# Mutating an antibody Fv against a DUF4222 protein

The target was a DUF4222 domain-containing protein from Enterobacteriaceae. The site covered a loop of hydrophobic and basic residues, along with nearby parts of strands and a helix. All structures and outcomes here came from computational predictions evaluated at the interface, and nothing was measured.

Target sequence: MINVTGCQIHDGGTRRVWFFNDNSQVVELMNVPLRQRLKFYNASNNTIRTKDVQAEMKRAIERFKKLRGIK

Starting Fv: VH: QITLKESGPTLVKPTQTLTLTCTVSGFSLTSSDIHWIRQPPGKALEWLGVIYYNDNKYYNAAFMSRLTITKDNSKNQVVLTMNNMDPVDTATYYCARSSKDVEAFDYWGQGTLVTVSS VL: DIQMTQSPSSLSASVGDRVTITCKASQDIDQFLAWYQQKPGKAPKLLIYDADDRFTGVPDRFSGSGYGTDFTFTISSLQPEDIATYFCQQSESDPLTFGQGTKLEIK

A model of the two together, with the target as the first chain:
Amino acid sequence: MINVTGCQIHDGGTRRVWFFNDNSQVVELMNVPLRQRLKFYNASNNTIRTKDVQAEMKRAIERFKKLRGIK
Amino acid sequence: QITLKESGPTLVKPTQTLTLTCTVSGFSLTSSDIHWIRQPPGKALEWLGVIYYNDNKYYNAAFMSRLTITKDNSKNQVVLTMNNMDPVDTATYYCARSSKDVEAFDYWGQGTLVTVSS
Amino acid sequence: DIQMTQSPSSLSASVGDRVTITCKASQDIDQFLAWYQQKPGKAPKLLIYDADDRFTGVPDRFSGSGYGTDFTFTISSLQPEDIATYFCQQSESDPLTFGQGTKLEIK
């Protein structure tokens, strides 16, 4: 099961990186014209293009946010 | 029901300032972002800028020097101000919504044609 | 700025035909591509976002595909009410930009 293991804030709050237990990552870009720009990377730092995998990673982020009281 | 509606003058003289108001209903401006987009007659749509749910703003660099977007969350209004209008600015002006779940313009106003002429 | 180029600029097809429109980005935009329908005198309506996700209430005959620079929009079986101009739009980078549109007519 994929779960978030950590989150880092970069570039003065304009970029947030979510880390997962399988060493994959999601980069969240803030302050862009559309506010939920997400880029998905596997453990080898290659782009994940599979929509089902992306959706699972998004759900893991939302679970983590809800448990930690994050916006 | 989600709605957006543009209102303001339809005829503006060159050099004058255009002020348009987007009035929204069926959603909160504290949870959605509002974009301004225009369409010159017979041409492609042009993105002008956005005001986010948290009041942050981004403008298209081509219009940045004469464009201001503001909002009043309690009045459900977003206001576009565009200085120094020119006949090339003649277009239909739209406001449109985006949100965290749909990274596109999911609801649009009907648009208002603004003619800039002497 | 990222330029979006659509092909064809206009198209005539019969009811029941499969219609395909393409959109090419001047640089890699990942999946950040939407498709809109615009009827004369009306605002655009969102059909597809994130290259292939159908917006709520949009009929199954509308679909999108592509990644990177080359994107395709398909109507699997053209209906009379599908007469419109169709636009792509990228959201990878500022400023957001639109294709010039494809007029679709029924022959």

Numbering runs sequentially along each chain rather than following an antibody scheme. Binder residues are labelled heavy or light. The baseline is the best design so far, on which each new design was built.

## Design 1: heavy S99→T/E103→S

Both mutations were in CDR-H3. Heavy S99 only grazed target R35, while heavy E103 lay against target L34 and Q36 and hydrogen-bonded to the R37 backbone.

Carrying this pair, the binder formed a stronger predicted interaction than the starting Fv, and it became the baseline. Heavy T99 still just brushed target R35, and heavy S103 made only slight contact with target L34, R35 and R37. These contacts did not explain the gain, though a smaller residue at heavy 103 may have fitted more comfortably.

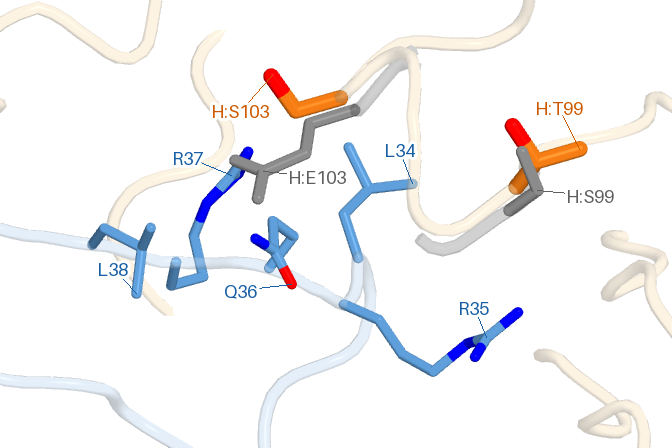
Heavy S99→T/E103→S near target L34 to L38, with old side chains gray, new ones orange and target residues blue. Here and below, any dashes link polar atoms that lie close in one sampled model; the text counts only contacts that most of the models share.

## Design 2: light D30→Q

Light D30, in CDR-L1, sat at the edge of contact with target L38, K39 and T47.

If tested, the glutamine variant was expected to come out about level with the baseline, which stayed in place. Light Q30 skimmed target K39, Y41 and T47, so one marginal set of contacts had apparently replaced another.

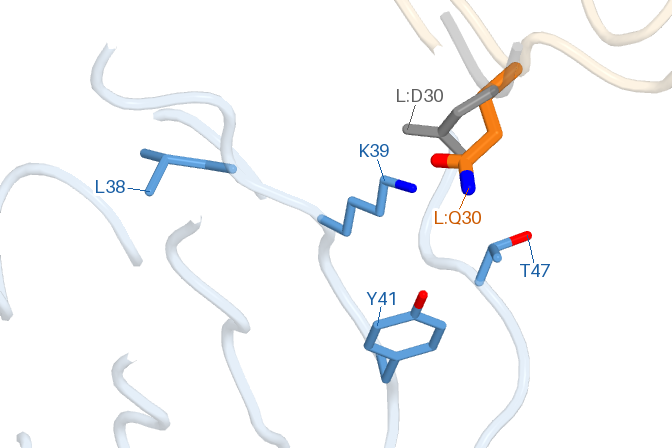
Light D30→Q with target L38, K39, Y41 and T47.

## Design 3: light Q31→N/F32→R

In CDR-L1, light Q31 hydrogen-bonded to target Q54, and light F32 rested on target R37 and K39.

By the model's reckoning, this variant was a weaker binder than the baseline. The shorter light N31 held no steady contact. Light R32 bonded to the target L38 backbone but put a positive charge beside target R37. Repulsion and the missing hydrogen bond to target Q54 may have outweighed a new salt bridge between light D30 and target K39.

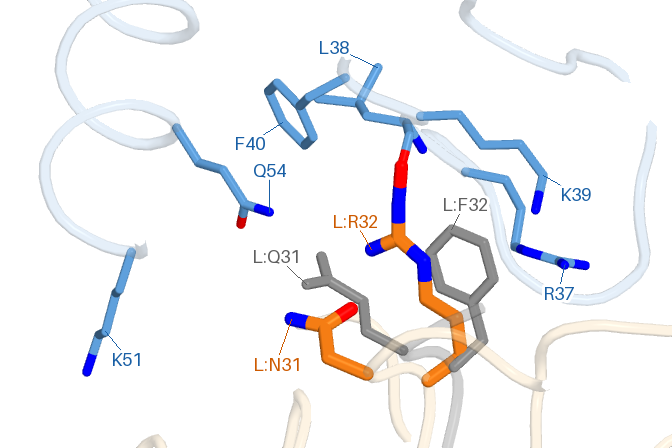
Light Q31→N/F32→R with target R37 to F40, K51 and Q54.

## Design 4: heavy A104→M / light D53→K

Heavy A104 in CDR-H3 lightly touched target L34, and light D53 in CDR-L2 formed a salt bridge with target K51.

With these mutations, predicted affinity fell sharply. No reliable bound pose emerged, so there were no contacts to interpret. A lysine facing target K51 would plausibly be repelled, although the larger methionine could also have caused crowding.

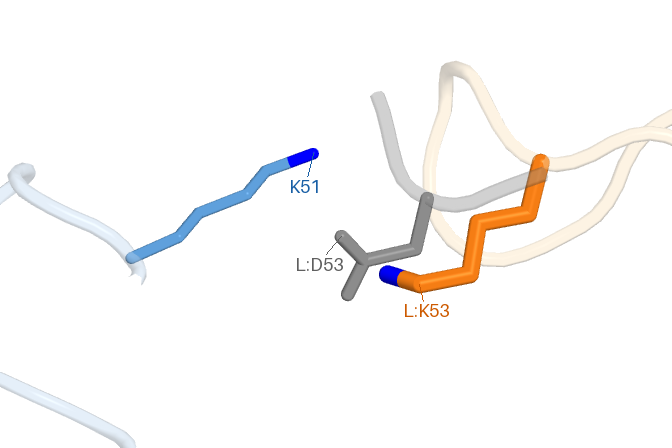
Light D53→K beside target K51.

## Design 5: heavy I34→V/K100→E

Heavy I34 in CDR-H1 had no consistent target contact, and heavy K100 in CDR-H3 only brushed target R35 and Q36.

Carrying both mutations, the Fv was predicted to bind more strongly and became the new baseline. Heavy E100 formed a salt bridge with target R35 and leaned on Q36, while light D50 gained a salt bridge to target R37. Reversing the charge beside an arginine was the likely benefit, though heavy V34, still out of contact, could have helped indirectly.

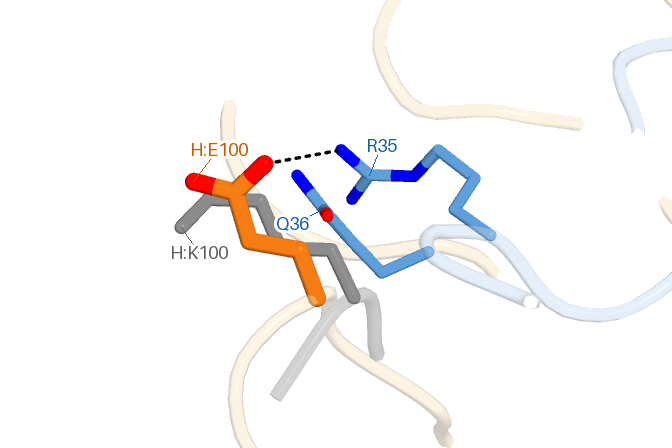
Heavy K100→E with target R35 and Q36.

## Design 6: heavy D33→L / light S91→F

Heavy D33 in CDR-H1 made a salt bridge with target R35, and light S91 in CDR-L3 sat against target L34.

In a test, this pair was expected to finish far behind the baseline. The model could not place the binder with confidence. Leucine removed a charge partner for target R35, and phenylalanine may have been too bulky for the serine's space, but the two effects could not be separated.

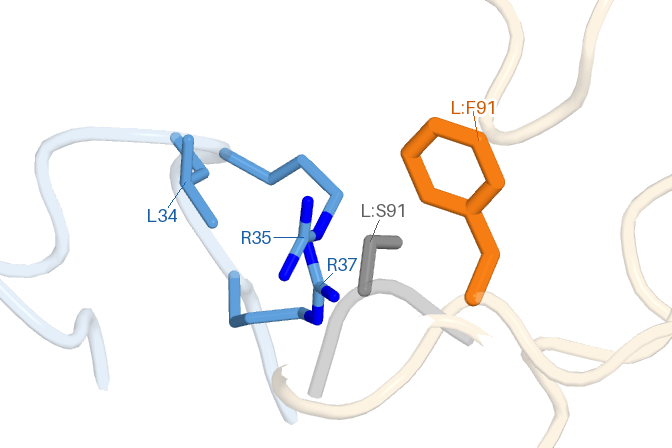
Light S91→F with target L34, R35 and R37.

## Design 7: light F32→L

The ring of light F32 lay across target R37, L38 and K39 in the current baseline.

The model rated the leucine variant a much weaker binder. Light L32 reached only target R37, and some added heavy-chain packing did not compensate. This single mutation suggested that hydrophobicity alone was insufficient, and that the broad, flat ring was what covered this stretch.

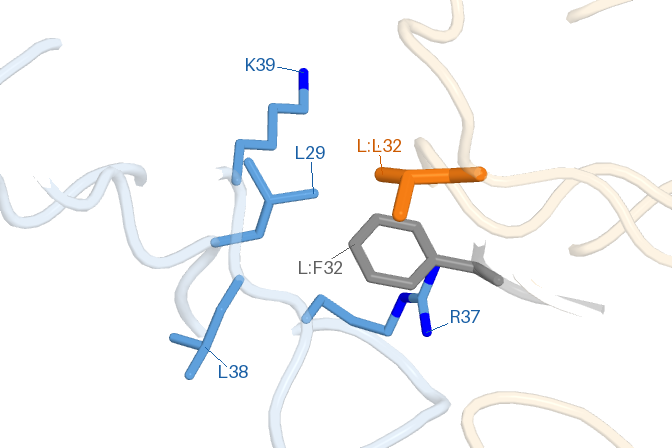
Light F32→L with target L29, R37, L38 and K39.

## Design 8: heavy S103→Y / light D53→E

Heavy S103 was now hydrogen-bonded to target R37, and light D53 remained paired with target K51.

With these mutations, computed affinity dropped steeply, and no trustworthy pose was found. Glutamate preserved the charge, making the bulk of tyrosine the more obvious suspect, but a longer acid could also have upset the salt bridge geometry.

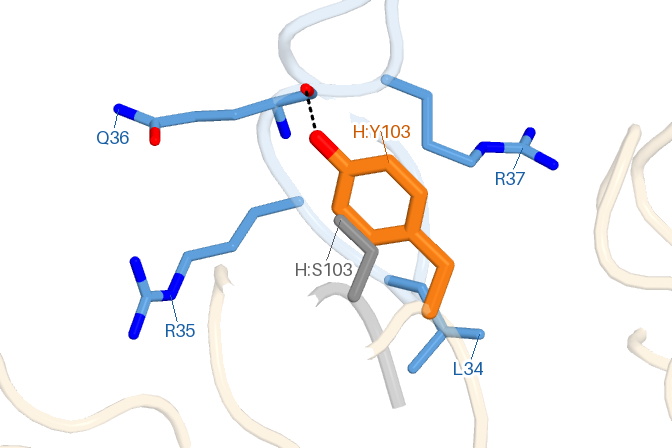
Heavy S103→Y with target L34 to R37.

## Design 9: light D50→G

Light D50 in CDR-L2 formed a salt bridge with target R37 and used its own backbone to hydrogen-bond to target K51.

Carrying glycine there, the binder formed a far weaker modelled interaction than the baseline. The backbone bond survived, but the salt bridge disappeared, as did the hydrogen bond from heavy S103 to target R37. The carboxylate probably both offset that arginine's charge and held it in position.

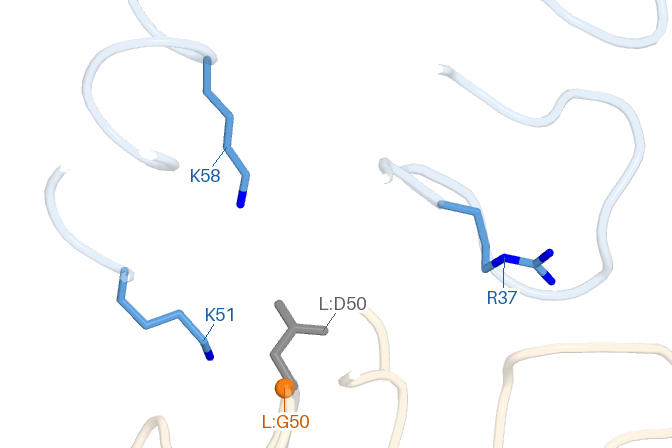
Light D50→G with target R37, K51 and K58.

## Design 10: light D30→T/D50→L

Light D30 by now packed against target K39 and formed a salt bridge with it, while light D50 engaged target R37 and K51.

If tested, this design was expected to trail the baseline by a wide margin. Light T30 kept the packing without the charge pair, light L50 had no stable contact, and light Q31 lost its bond to target Q54. As with glycine, removing the acid at light 50 probably accounted for much of the loss.

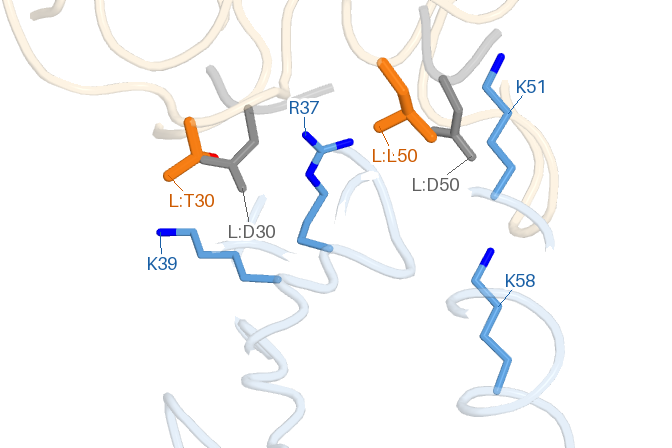
Light D30→T/D50→L with target R37, K39, K51 and K58.

## Design 11: heavy Y58→T / light F32→Y

Heavy Y58 in CDR-H2 covered target N31, V32 and P33 and bonded to the N31 backbone. Light F32 spanned target R37 to K39.

By the model's estimate, this was a much weaker binder than the baseline. Heavy T58 lost touch with the target. Light Y32 rested on target R37 and hydrogen-bonded to the L38 backbone, but R37 lost its links to heavy S103 and light D50. Either the missing heavy-chain ring or the added hydroxyl could have been responsible.

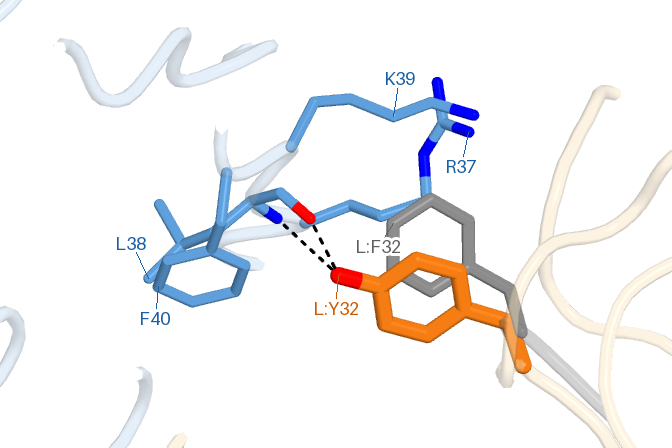
Light F32→Y with target R37 to F40.

## Design 12: heavy D33→Q/S103→Q

Heavy D33 held target R35 through a salt bridge, and heavy S103 held target R37 through a hydrogen bond.

With glutamine at both positions, predicted affinity fell a long way, and the binding pose was uncertain. Glutamine can hydrogen-bond, but it lacks the charge of aspartate and is larger than serine, and either difference may have mattered.

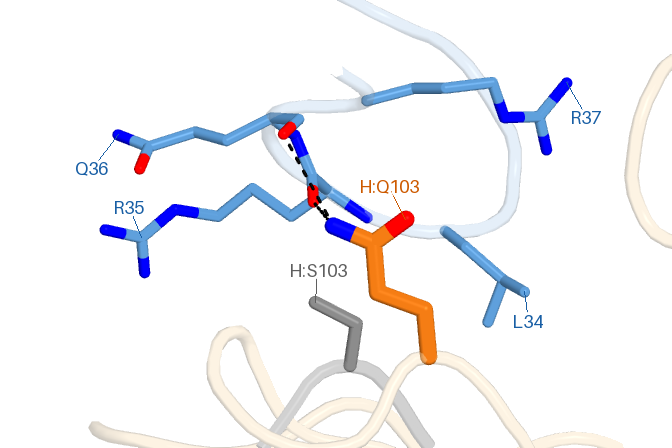
Heavy S103→Q with target L34 to R37.

## Design 13: heavy Y52→W

Heavy Y52 in CDR-H2 lay against target P33 and R35 and hydrogen-bonded to the backbone of target V32 and P33.

Carrying tryptophan, the binder formed a far stronger predicted interaction and became the baseline. Heavy W52 kept those contacts except the bond to target V32. Elsewhere, heavy V50 settled against target P33, heavy S103 bonded to the target R35 backbone, and light E92 reached target L29. The larger ring probably matched the proline and arginine surfaces better and seated the loop more snugly.

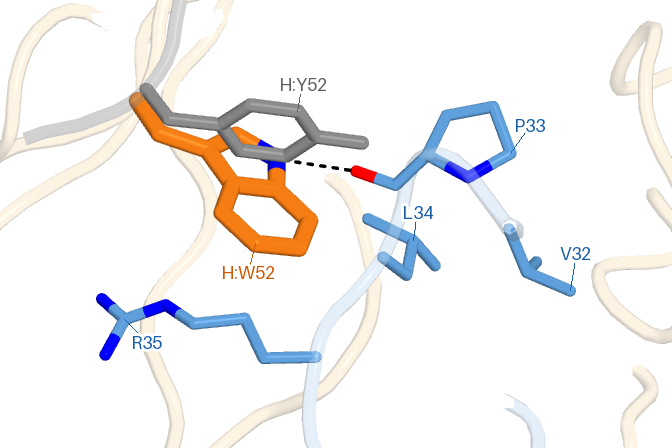
Heavy Y52→W with target V32 to R35.

## Design 14: heavy S32→Q/W52→Q

Heavy S32 in CDR-H1 scarcely reached target R35, whereas heavy W52 packed against target P33 and R35.

Put to a test, this pair was expected to land far behind the baseline. Heavy Q32 remained marginal. Heavy Q52 bonded to the backbone of target V32 and P33 but lost the ring's packing, which suggested that hydrogen bonds could not substitute for aromatic surface here.

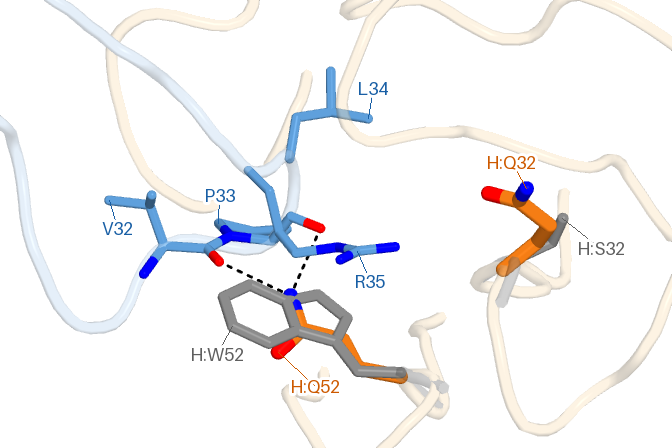
Heavy S32→Q/W52→Q with target V32 to R35.

## Design 15: heavy T99→Y/E100→Y

Heavy T99 grazed target R35, while heavy E100 formed a salt bridge with it and leaned on target Q36.

The model judged the double tyrosine variant a much weaker binder than the baseline. Heavy Y99 added no substantial contact, and heavy Y100 kept only the packing against target Q36. Losing the charge pair was the likeliest cause, though adjacent bulky rings might also have strained CDR-H3.

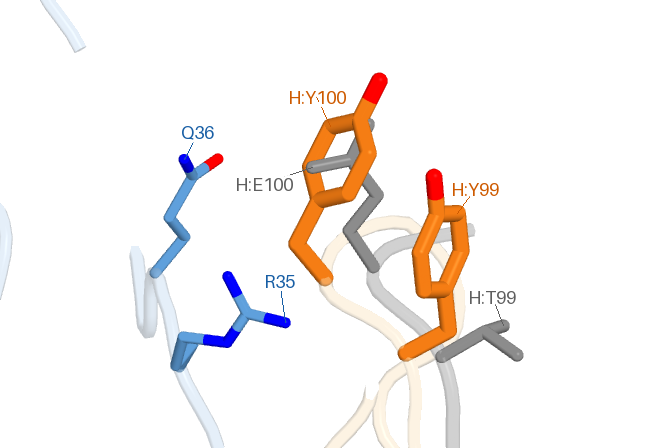
Heavy T99→Y/E100→Y with target R35 and Q36.

## Design 16: light D52→L/Q89→V

Light D52 in CDR-L2 made a salt bridge with target K51, and light Q89 in CDR-L3 had slight contact with target L34.

With these mutations, modelled affinity fell far below the baseline. Light L52 merely rested against target K51, and light V89 made no lasting contact. Nonpolar packing seemed a poor replacement for the salt bridge, although the valine could also have disturbed the Fv internally.

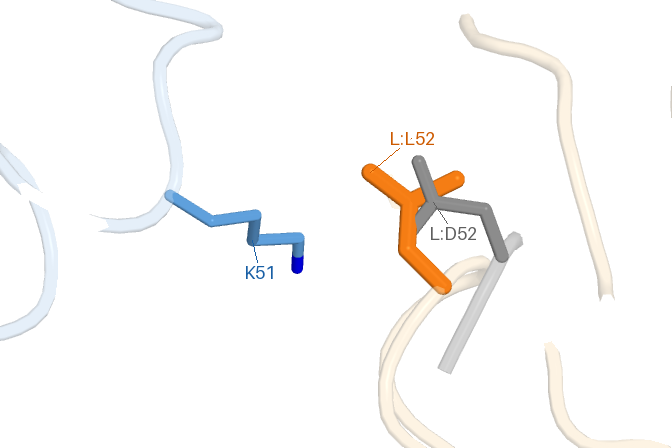
Light D52→L beside target K51.

## Design 17: heavy Y53→D/S103→K

Heavy Y53 in CDR-H2 lay along target R35. Heavy S103 touched target L34 and hydrogen-bonded to R37 and the R35 backbone.

Carrying this pair, the binder formed a far weaker predicted interaction than the baseline. Heavy D53 gained a salt bridge to target R35, but heavy K103 packed against target L34 and Q36 without the serine's hydrogen bonds. Light D50 also lost its bridge to target R37, and heavy W52 its packing on target P33. A long, positive side chain may have displaced the basic loop, although removing the tyrosine could have contributed.

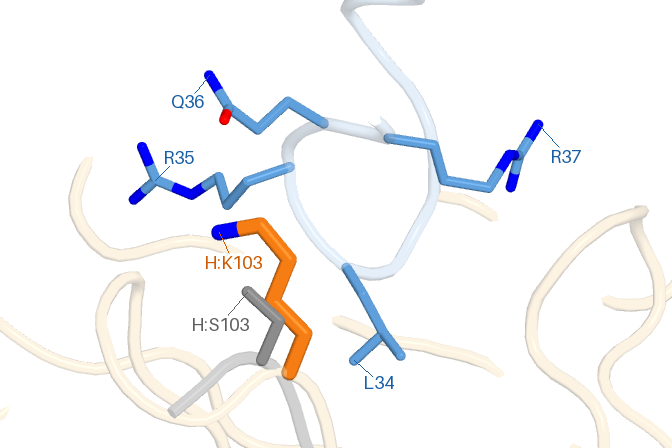
Heavy S103→K with target L34 to R37.

## The final design

Design 13 was the best overall, with a confidently modelled interface and far stronger predicted binding than the starting Fv. It carried heavy I34→V/Y52→W/S99→T/K100→E/E103→S and an unchanged light chain.

Final Fv: VH: QITLKESGPTLVKPTQTLTLTCTVSGFSLTSSDVHWIRQPPGKALEWLGVIWYNDNKYYNAAFMSRLTITKDNSKNQVVLTMNNMDPVDTATYYCARSTEDVSAFDYWGQGTLVTVSS VL: DIQMTQSPSSLSASVGDRVTITCKASQDIDQFLAWYQQKPGKAPKLLIYDADDRFTGVPDRFSGSGYGTDFTFTISSLQPEDIATYFCQQSESDPLTFGQGTKLEIK

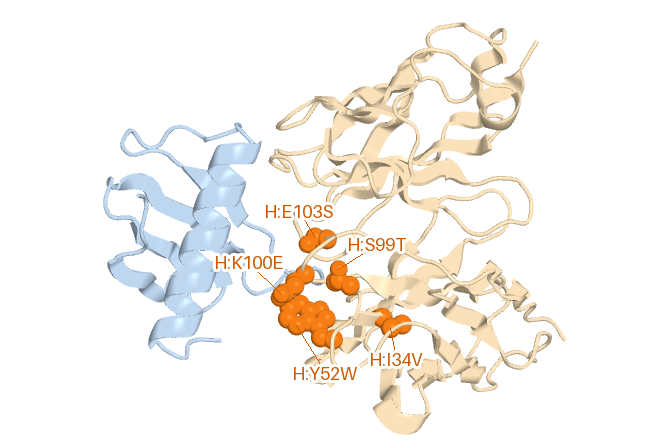
The whole final complex, with the target pale blue, the binder pale orange and side chains that differ from the start as orange spheres.

## What this target wants from a binder

The predictions favored acids facing the target's basic residues: heavy D33 and E100 for target R35, light D50 for target R37, light E92 for target K39, and light D52 and D53 for target K51. The clearest evidence was for light D50, which was mutated alone. Light E92 was never varied, and light D30 tolerated glutamine while its contacts were marginal.

They also favored broad aromatic faces along the loop, especially tryptophan at heavy 52 against target P33 and R35, and phenylalanine at light 32 across target R37 to K39. Single mutations supported both. Paired mutations pointed more tentatively to a small, polar serine at heavy 103 and light 91, and to keeping heavy Y53 and Y58.

The models disfavored positive charges near target R37 or K51, neutral replacements for the salt-bridging acids, nonaromatic replacements for the key rings, and long or bulky side chains at heavy 103.